Substitutions in a minibinder modelled against co-chaperonin GroES

A leucine on a strand near the C-terminus of co-chaperonin GroES lies at the centre of the site considered here, with other nonpolar side chains beside it and acidic and basic residues farther out. The binder is a 94-residue minibinder that meets this surface with two helices. All structures and effects are computed rather than measured, with each effect taken from a comparison of scores for predicted interfaces.

Target sequence: MKIRPLHDRVLVKRQEVESKSAGGIVLTGSAAGKSTRGTVTAVGKGRVLDNGDIKPLDVKVGDVVIFNEGYGAKTEKIDNEELLILTESDILAIVE

Starting binder sequence: SLSRAELERQFNYRINNGFLAILIIQGYPDKADRLADRALKFQLRKMRDFVEERVKDKELKREFRRRIAEARKELTVLAEEVKARAAAARAAAQ

Co-folded model of the target and the binder:
């Protein structure tokens, strides 16, 4: 299923942090639990300005990004993948 | 439609993200020179876009522009420090 976020939103697949535990579930301490790096899987059409114009986002599908989850980053499970729903303002850097 | 308090909160978030973006690049010493310059440009653009697109009040807009100019100076210094630390880290690894 393909989902395109609205406006200034982007979908990001979080890069998995590899860890291991007894019984096959891999966990480390909270600092190693989740990456702030991921791959953009979908982008909205852009920011809607007051005059109705749409300013496209600087982020593209396929970009590897570093992001700030803030307090309210939402996740959705889409096609057995957990995706983050971020705004463009949550993106800290585009890594190549 | 955003209150002044909410505009200040969202602006401060962008300012803070500017500093965080530069600091995180220390974790990528092989790419630090390019990433620091790109992140600085990217973050400053997001700050300016927010102010010009969302802030209607003339005096608040002027104040936020002034804070962006101050942040640009500080972020530029920080970016150079991060690049210097990355260069030292690469040299120490060899």
């Amino acid at each position: 299923m393909k989902i395109r976020p609205l406006h200034d939103r982007v979908l990001v697949k979080r890069q998995e942090v590899e860890s291991k535990s007894a019984g096959g579930i891999v966990l480390t301490g909270s600092a190693a639990g989740k990456s702030t790096r991921g791959t953009v899987t979908a982008v909205g059409k852009g920011r809607v300005l007051d005059n109705g114009d749409i300013k496209p986002l600087d982020v593209k599908v396929g970009d590897v990004v570093i992001f700030n989850e803030g307090y309210g980053a939402k996740t959705e499970k889409i096609d057995n993948e957990e995706l983050l729903i971020l705004t463009e303002s949550d993106i800290l850097a585009i890594v190549e | 439609s955003l209150s002044r308090a909410e505009l200040e909160r969202q602006f401060n978030y962008r300012i803070n993200n500017g500093f965080l973006a530069i600091l995180i690049i220390q974790g990528y010493p092989d790419k630090a020179d390019r990433l620091a310059d790109r992140a600085l440009k990217f973050q400053l653009r997001k700050m300016r876009d927010f102010v010009e697109e969302r802030v209607k009040d003339k005096e608040l807009k002027r104040e936020f522009r002034r804070r962006i100019a101050e942040a640009r100076k500080e972020l530029t210094v920080l970016a150079e420090e991060v690049k210097a630390r990355a260069a030292a880290a690469r040299a120490a690894a060899q």

In the starting model, binder helix 1 lies against target I66, N68, S89, D90 and L92, while helix 2 runs from target I91 and L92 past D58 to R47 and K55. Each design carries one substitution in the template, the best binder up to that point, and is compared with it.

The first design carries R14V in helix 1, where the arginine only grazes target S89. It ranks lower than the template and is not kept. The valine is just as marginal to S89, and binder Y13 gains a contact with that serine. These small changes do not explain the decline.

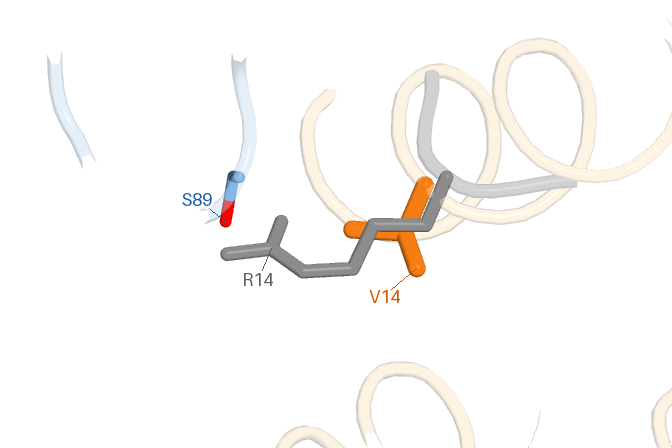
R14V beside target S89, with the old side chain in gray, the new one in orange and the target in blue. Throughout, dashed lines are the polar contacts of just the one model drawn; a bond that most other predictions lack is treated as absent in the text.

F42R replaces a helix 2 phenylalanine that rests against target D58, I91 and L92. The substitution is predicted to improve binding, and this design becomes the template. The arginine gives up L92 but stays against D58 and I91, adding a salt bridge to the former and a hydrogen bond to the backbone of the latter. Binder L35 now reaches target V95, and binder K46 trades its hydrogen bonds to the target backbone for a salt bridge with D58, while approaching the like charge of target R47. Arginine probably suits this partly acidic spot because it offers both a nonpolar stem and a charged, hydrogen-bonding tip.

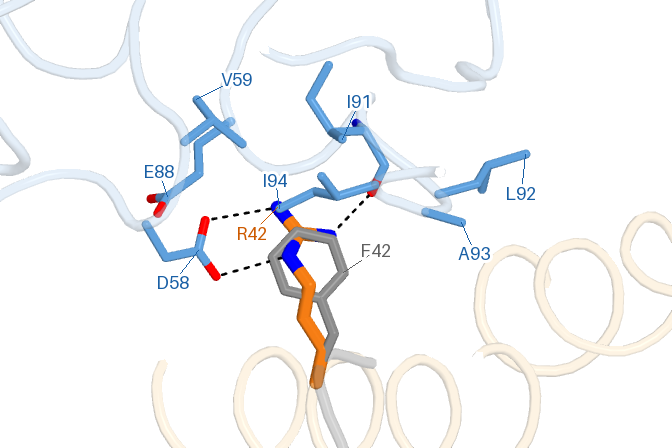
F42R among target D58, E88, I91, L92 and their neighbours.

R14Y puts an aromatic ring in place of the helix 1 arginine that brushes target S89. The predicted effect is negative, and R14 stays. The tyrosine sits more fully against S89, while binder L35 loses target V95. Since valine also ranks lower, the charge or flexibility of arginine may matter, although no contact shows how.

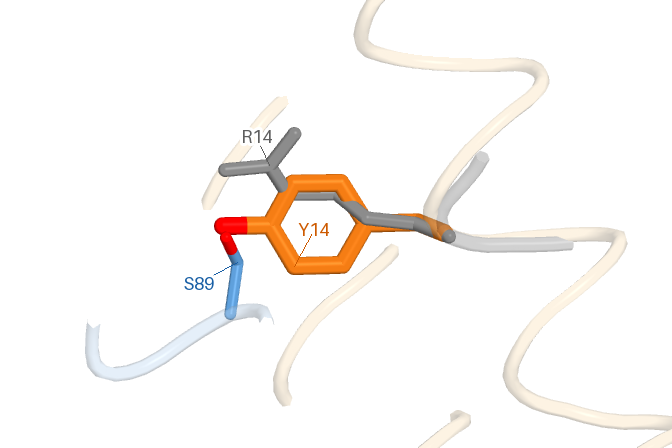
R14Y and target S89.

In helix 1, A21F enlarges an alanine whose methyl group lies against target L92. This design is far inferior by the score and is set aside. It cannot be placed on the target with confidence, so its contacts are unknown. A likely reason is that the helix approaches the target strand too closely here to admit a phenyl ring.

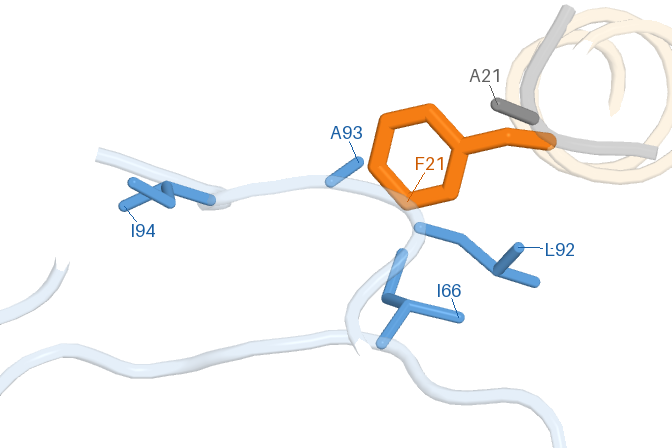
A21F laid onto the template's pose, with target I66, L92, A93 and I94.

E53N alters a helix 2 glutamate that forms salt bridges with target R47 and K55 and touches target L49. It is predicted to impair binding severely, and the template is unchanged. The shorter, neutral asparagine keeps only the L49 contact. Binder R54 also comes close to the like charge of target R47, binder L35 leaves target V95, and binder K46 returns from target D58 to its backbone partners. The loss of an acid facing two basic residues is the most plausible cause.

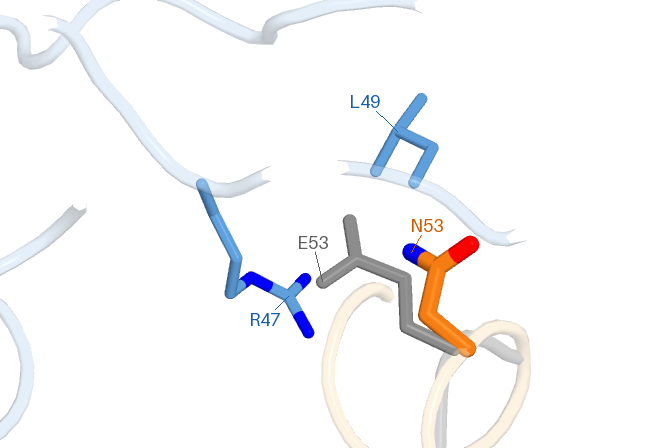
E53N with target R47 and L49, the earlier binder laid onto the new pose.

N17Q adds one methylene to a helix 1 asparagine that hydrogen-bonds to target N68 and the backbone of S89 while leaning on L92. The design ranks far lower and is not carried forward. No reliable binding geometry emerges for it. Because the amide is retained, the result suggests that the two hydrogen bonds depend on the exact reach of asparagine.

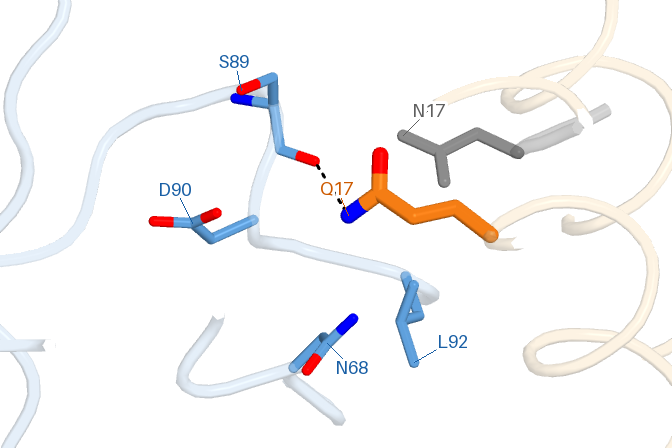
N17Q amid target N68, S89, D90 and L92.

D37P falls in helix 2, at an aspartate with no persistent contact with the target. The predicted effect is positive, and the proline joins R42 in the template. It makes no lasting contact either, and the only addition is between binder L20 and target N68. Proline restricts the backbone and often bends a helix, so a shift in helix geometry or the removal of a negative charge could contribute, but the contacts leave the cause unresolved.

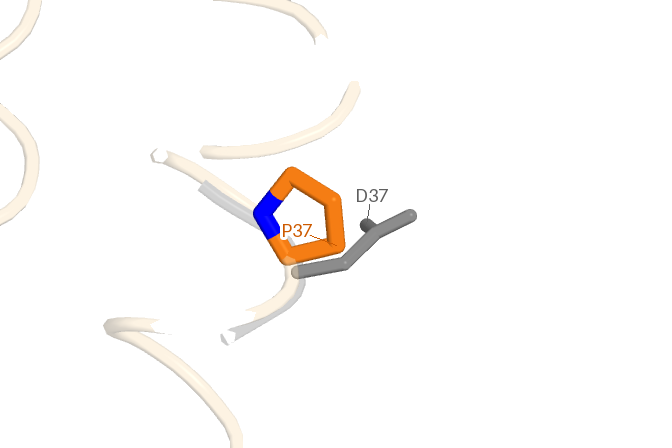
D37P, with no target residue near enough to be drawn.

R45K exchanges one basic residue for another in helix 2, where the arginine forms a salt bridge with target D58. The substitution is predicted to impair binding greatly, so R45 remains. The lysine makes no bridge to D58 and instead lies near the positive charges of target R47 and K55. Several other contacts shift: binder Y28 and R38 gain polar links to target R37 and E96, respectively, while binder L20 and L35 lose target N68 and V95. The longer reach and broader charged group of arginine may be needed to engage an acid so close to basic neighbours.

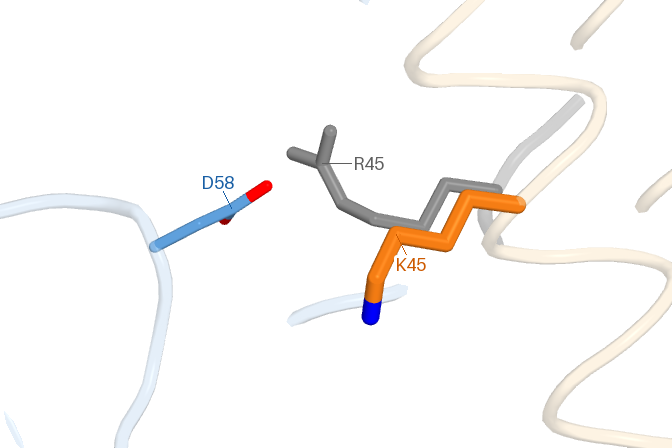
R45K and target D58.

R14W brings tryptophan to the helix 1 position where arginine makes glancing contact with target S89. By the score this design is far inferior, and it is dropped. Its placement on the target is too uncertain for contacts to be assigned. Valine, tyrosine and tryptophan all remove a charge and add nonpolar surface, which this peripheral position seems to tolerate poorly, and the bulk of tryptophan may add to the cost.

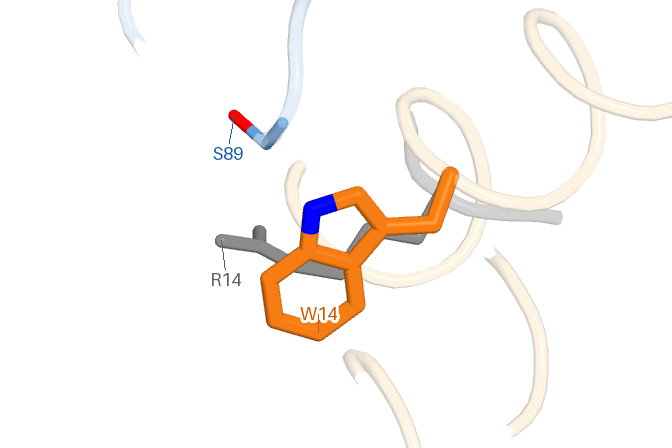
R14W laid onto the template's pose, beside target S89.

Y13F removes the hydroxyl from a helix 1 tyrosine that lies against target N68 and G70 and hydrogen-bonds to D90. The predicted effect is strongly negative, and the tyrosine is retained. The variant yields no dependable model of the complex. Phenylalanine preserves the ring, so the hydrogen bond to D90 is probably an important anchor for this part of the helix.

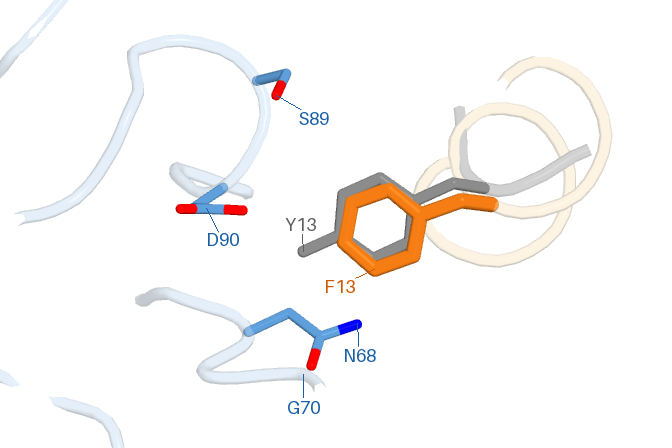
Y13F with target N68, G70, S89 and D90.

K46L replaces a helix 2 lysine that forms salt bridges with target D58 and E88, rests against E88 and sits near the like charge of target R47. The design ranks higher and becomes the template, which now holds P37, R42 and L46. The leucine keeps the packing against E88, and binder R45 takes up a salt bridge to that glutamate, although it is now near target R47 itself. Binder D49 gains packing against R47, and binder L20 loses target N68. With R42 and R45 already serving the target's acids, a third positive charge may be dispensable, and a helix-favouring leucine may fill the space better.

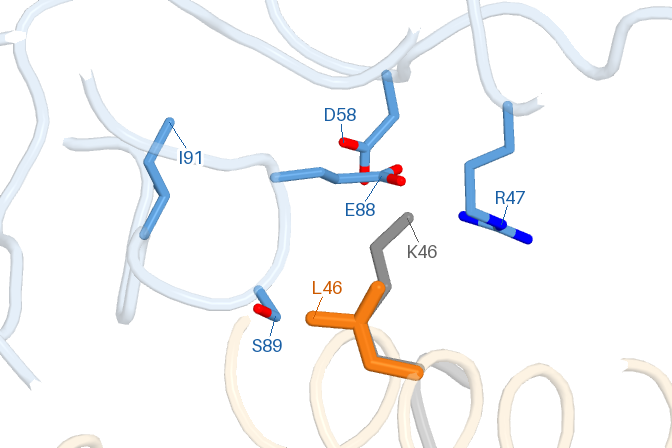
K46L among target R47, D58, E88, S89 and I91.

R42Y changes the helix 2 arginine that lies against target D58 and I91, pairs with the charge of D58 and, in this template, hydrogen-bonds to the backbones of E88 and I91. It is predicted to impair binding and is not adopted. The tyrosine touches D58, I91 and L92, as the starting phenylalanine does, but makes none of the polar links. Both aromatic residues thus rank below arginine, which supports the inference that charge pairing and backbone hydrogen bonds count for more here than added contact with L92.

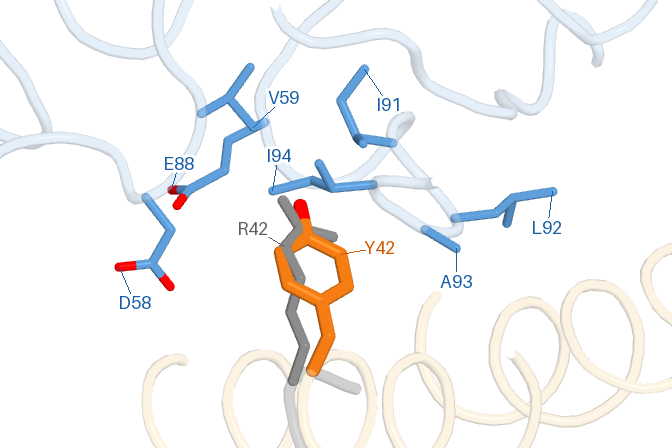
R42Y with target D58, E88, I91, L92 and nearby residues.

K31E reverses a charge in the loop between the two helices, where the lysine makes only faint contact with target V95 and E96. The design ranks about level with the template, which is kept. The glutamate has no consistent target partner. Binder L20 and R42 gain contacts with target N68 and I94, respectively, and binder Y13 loses target G70. Position 31 is probably too loosely engaged for its charge to matter much.

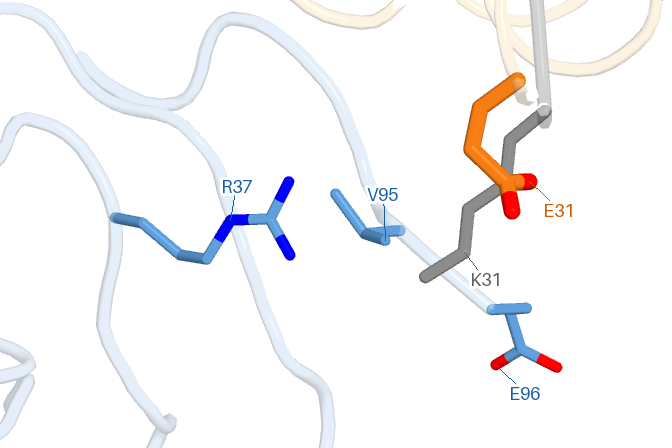
K31E near target R37, V95 and E96.

In the loop after helix 2, K56H replaces a lysine that forms a salt bridge with target D50. The predicted effect is neutral, and K56 stays. The histidine only skims D50. A salt bridge at the rim of an interface competes with water, which may be why this one can be lost at little cost.

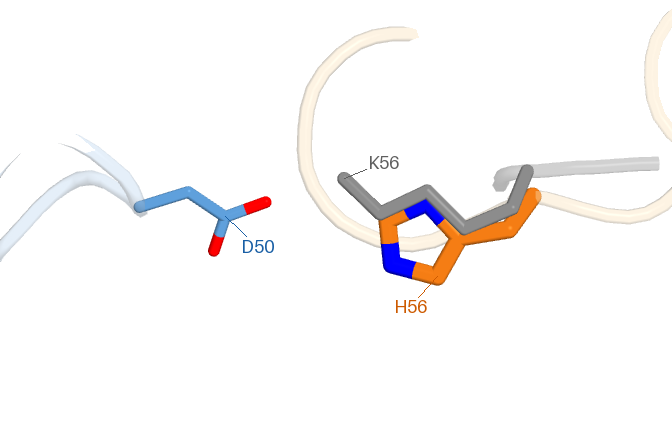
K56H and target D50.

I24Y places a larger side chain in helix 1, where isoleucine rests on target I66. Predicted binding is essentially unchanged, so the template keeps I24. The tyrosine retains I66 and also reaches target T36 and L92. There appears to be room for a ring here, although the wider contact brings no evident advantage.

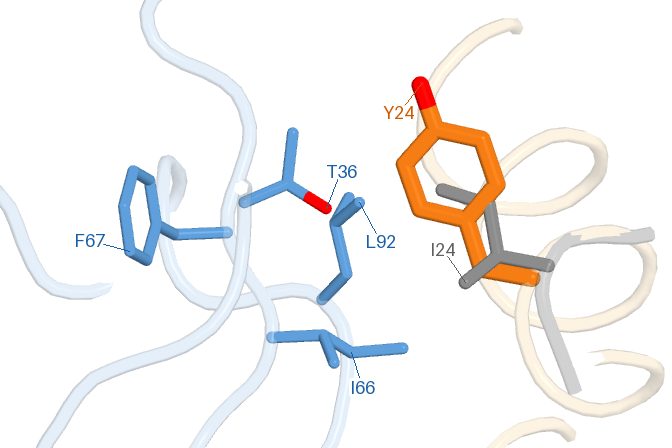
I24Y with target T36, I66, F67 and L92.

Q43F replaces a helix 2 glutamine that hydrogen-bonds to the backbone of target I91 and L92. The design is inferior by the score and is not retained. The phenylalanine finds no stable contact with the target, while binder R14 settles against target S89. Although I91 and L92 have nonpolar side chains, this position faces their polar backbone, so the decline probably reflects hydrogen bonds that a phenyl ring cannot replace.

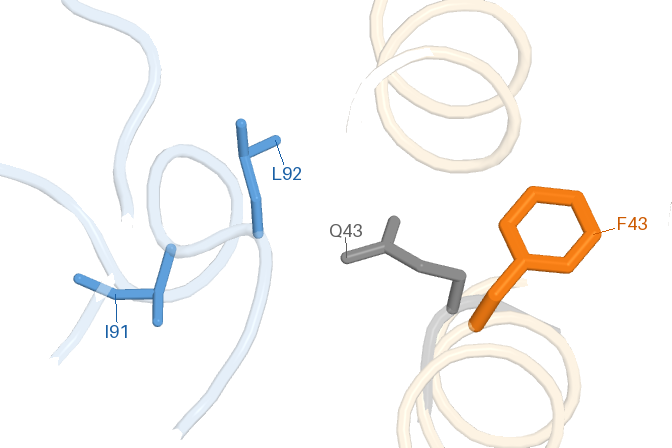
Q43F beside target I91 and L92.

The best design overall combines D37P, F42R and K46L. It ranks far higher than the starting binder, and its interface is predicted with confidence.

Final binder sequence: SLSRAELERQFNYRINNGFLAILIIQGYPDKADRLAPRALKRQLRLMRDFVEERVKDKELKREFRRRIAEARKELTVLAEEVKARAAAARAAAQ

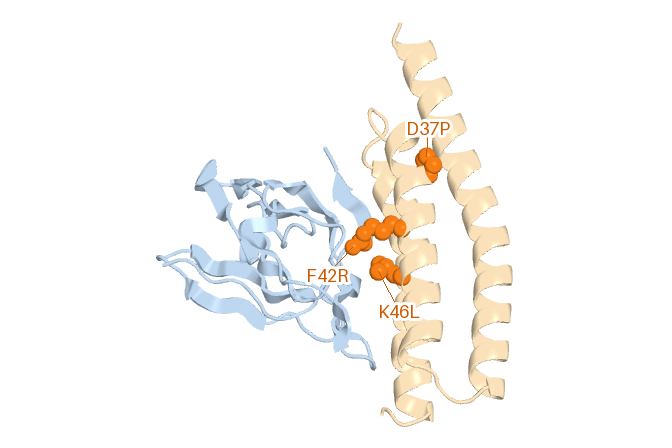
The whole final complex, with the target in pale blue, the binder in pale orange and the side chains introduced by D37P, F42R and K46L as orange spheres.

On binder helix 1, the predictions favour a close fit around target L92 and precisely placed polar groups beside it. This means a tyrosine at 13 for target D90, an asparagine at 17 for target N68 and the S89 backbone, and a small residue such as alanine at 21. Binder L20, I24 and Y28 cover target L92 and I66, and position 24 also accepts tyrosine. Arginine is preferred at 14, as is proline over aspartate at 37 in helix 2, for reasons the contacts do not reveal.

Along helix 2, the predictions favour side chains that complement the target's charges and exposed backbone. Arginines at 42 and 45 serve the acidic patch of target D58 and E88, with leucine beside them at 46. Glutamine at 43 meets the backbone of target I91 and L92, and the acids at 49 and 53 face target R47 and K55. Binder loop positions 31 and 56 tolerate the changes tried. The changes to avoid, by these predictions, are bulk at 21, a longer amide at 17, loss of the hydroxyl at 13, nonpolar or aromatic residues at 14, aromatic rings at 42 or 43, lysine at 45 and a short neutral side chain at 53.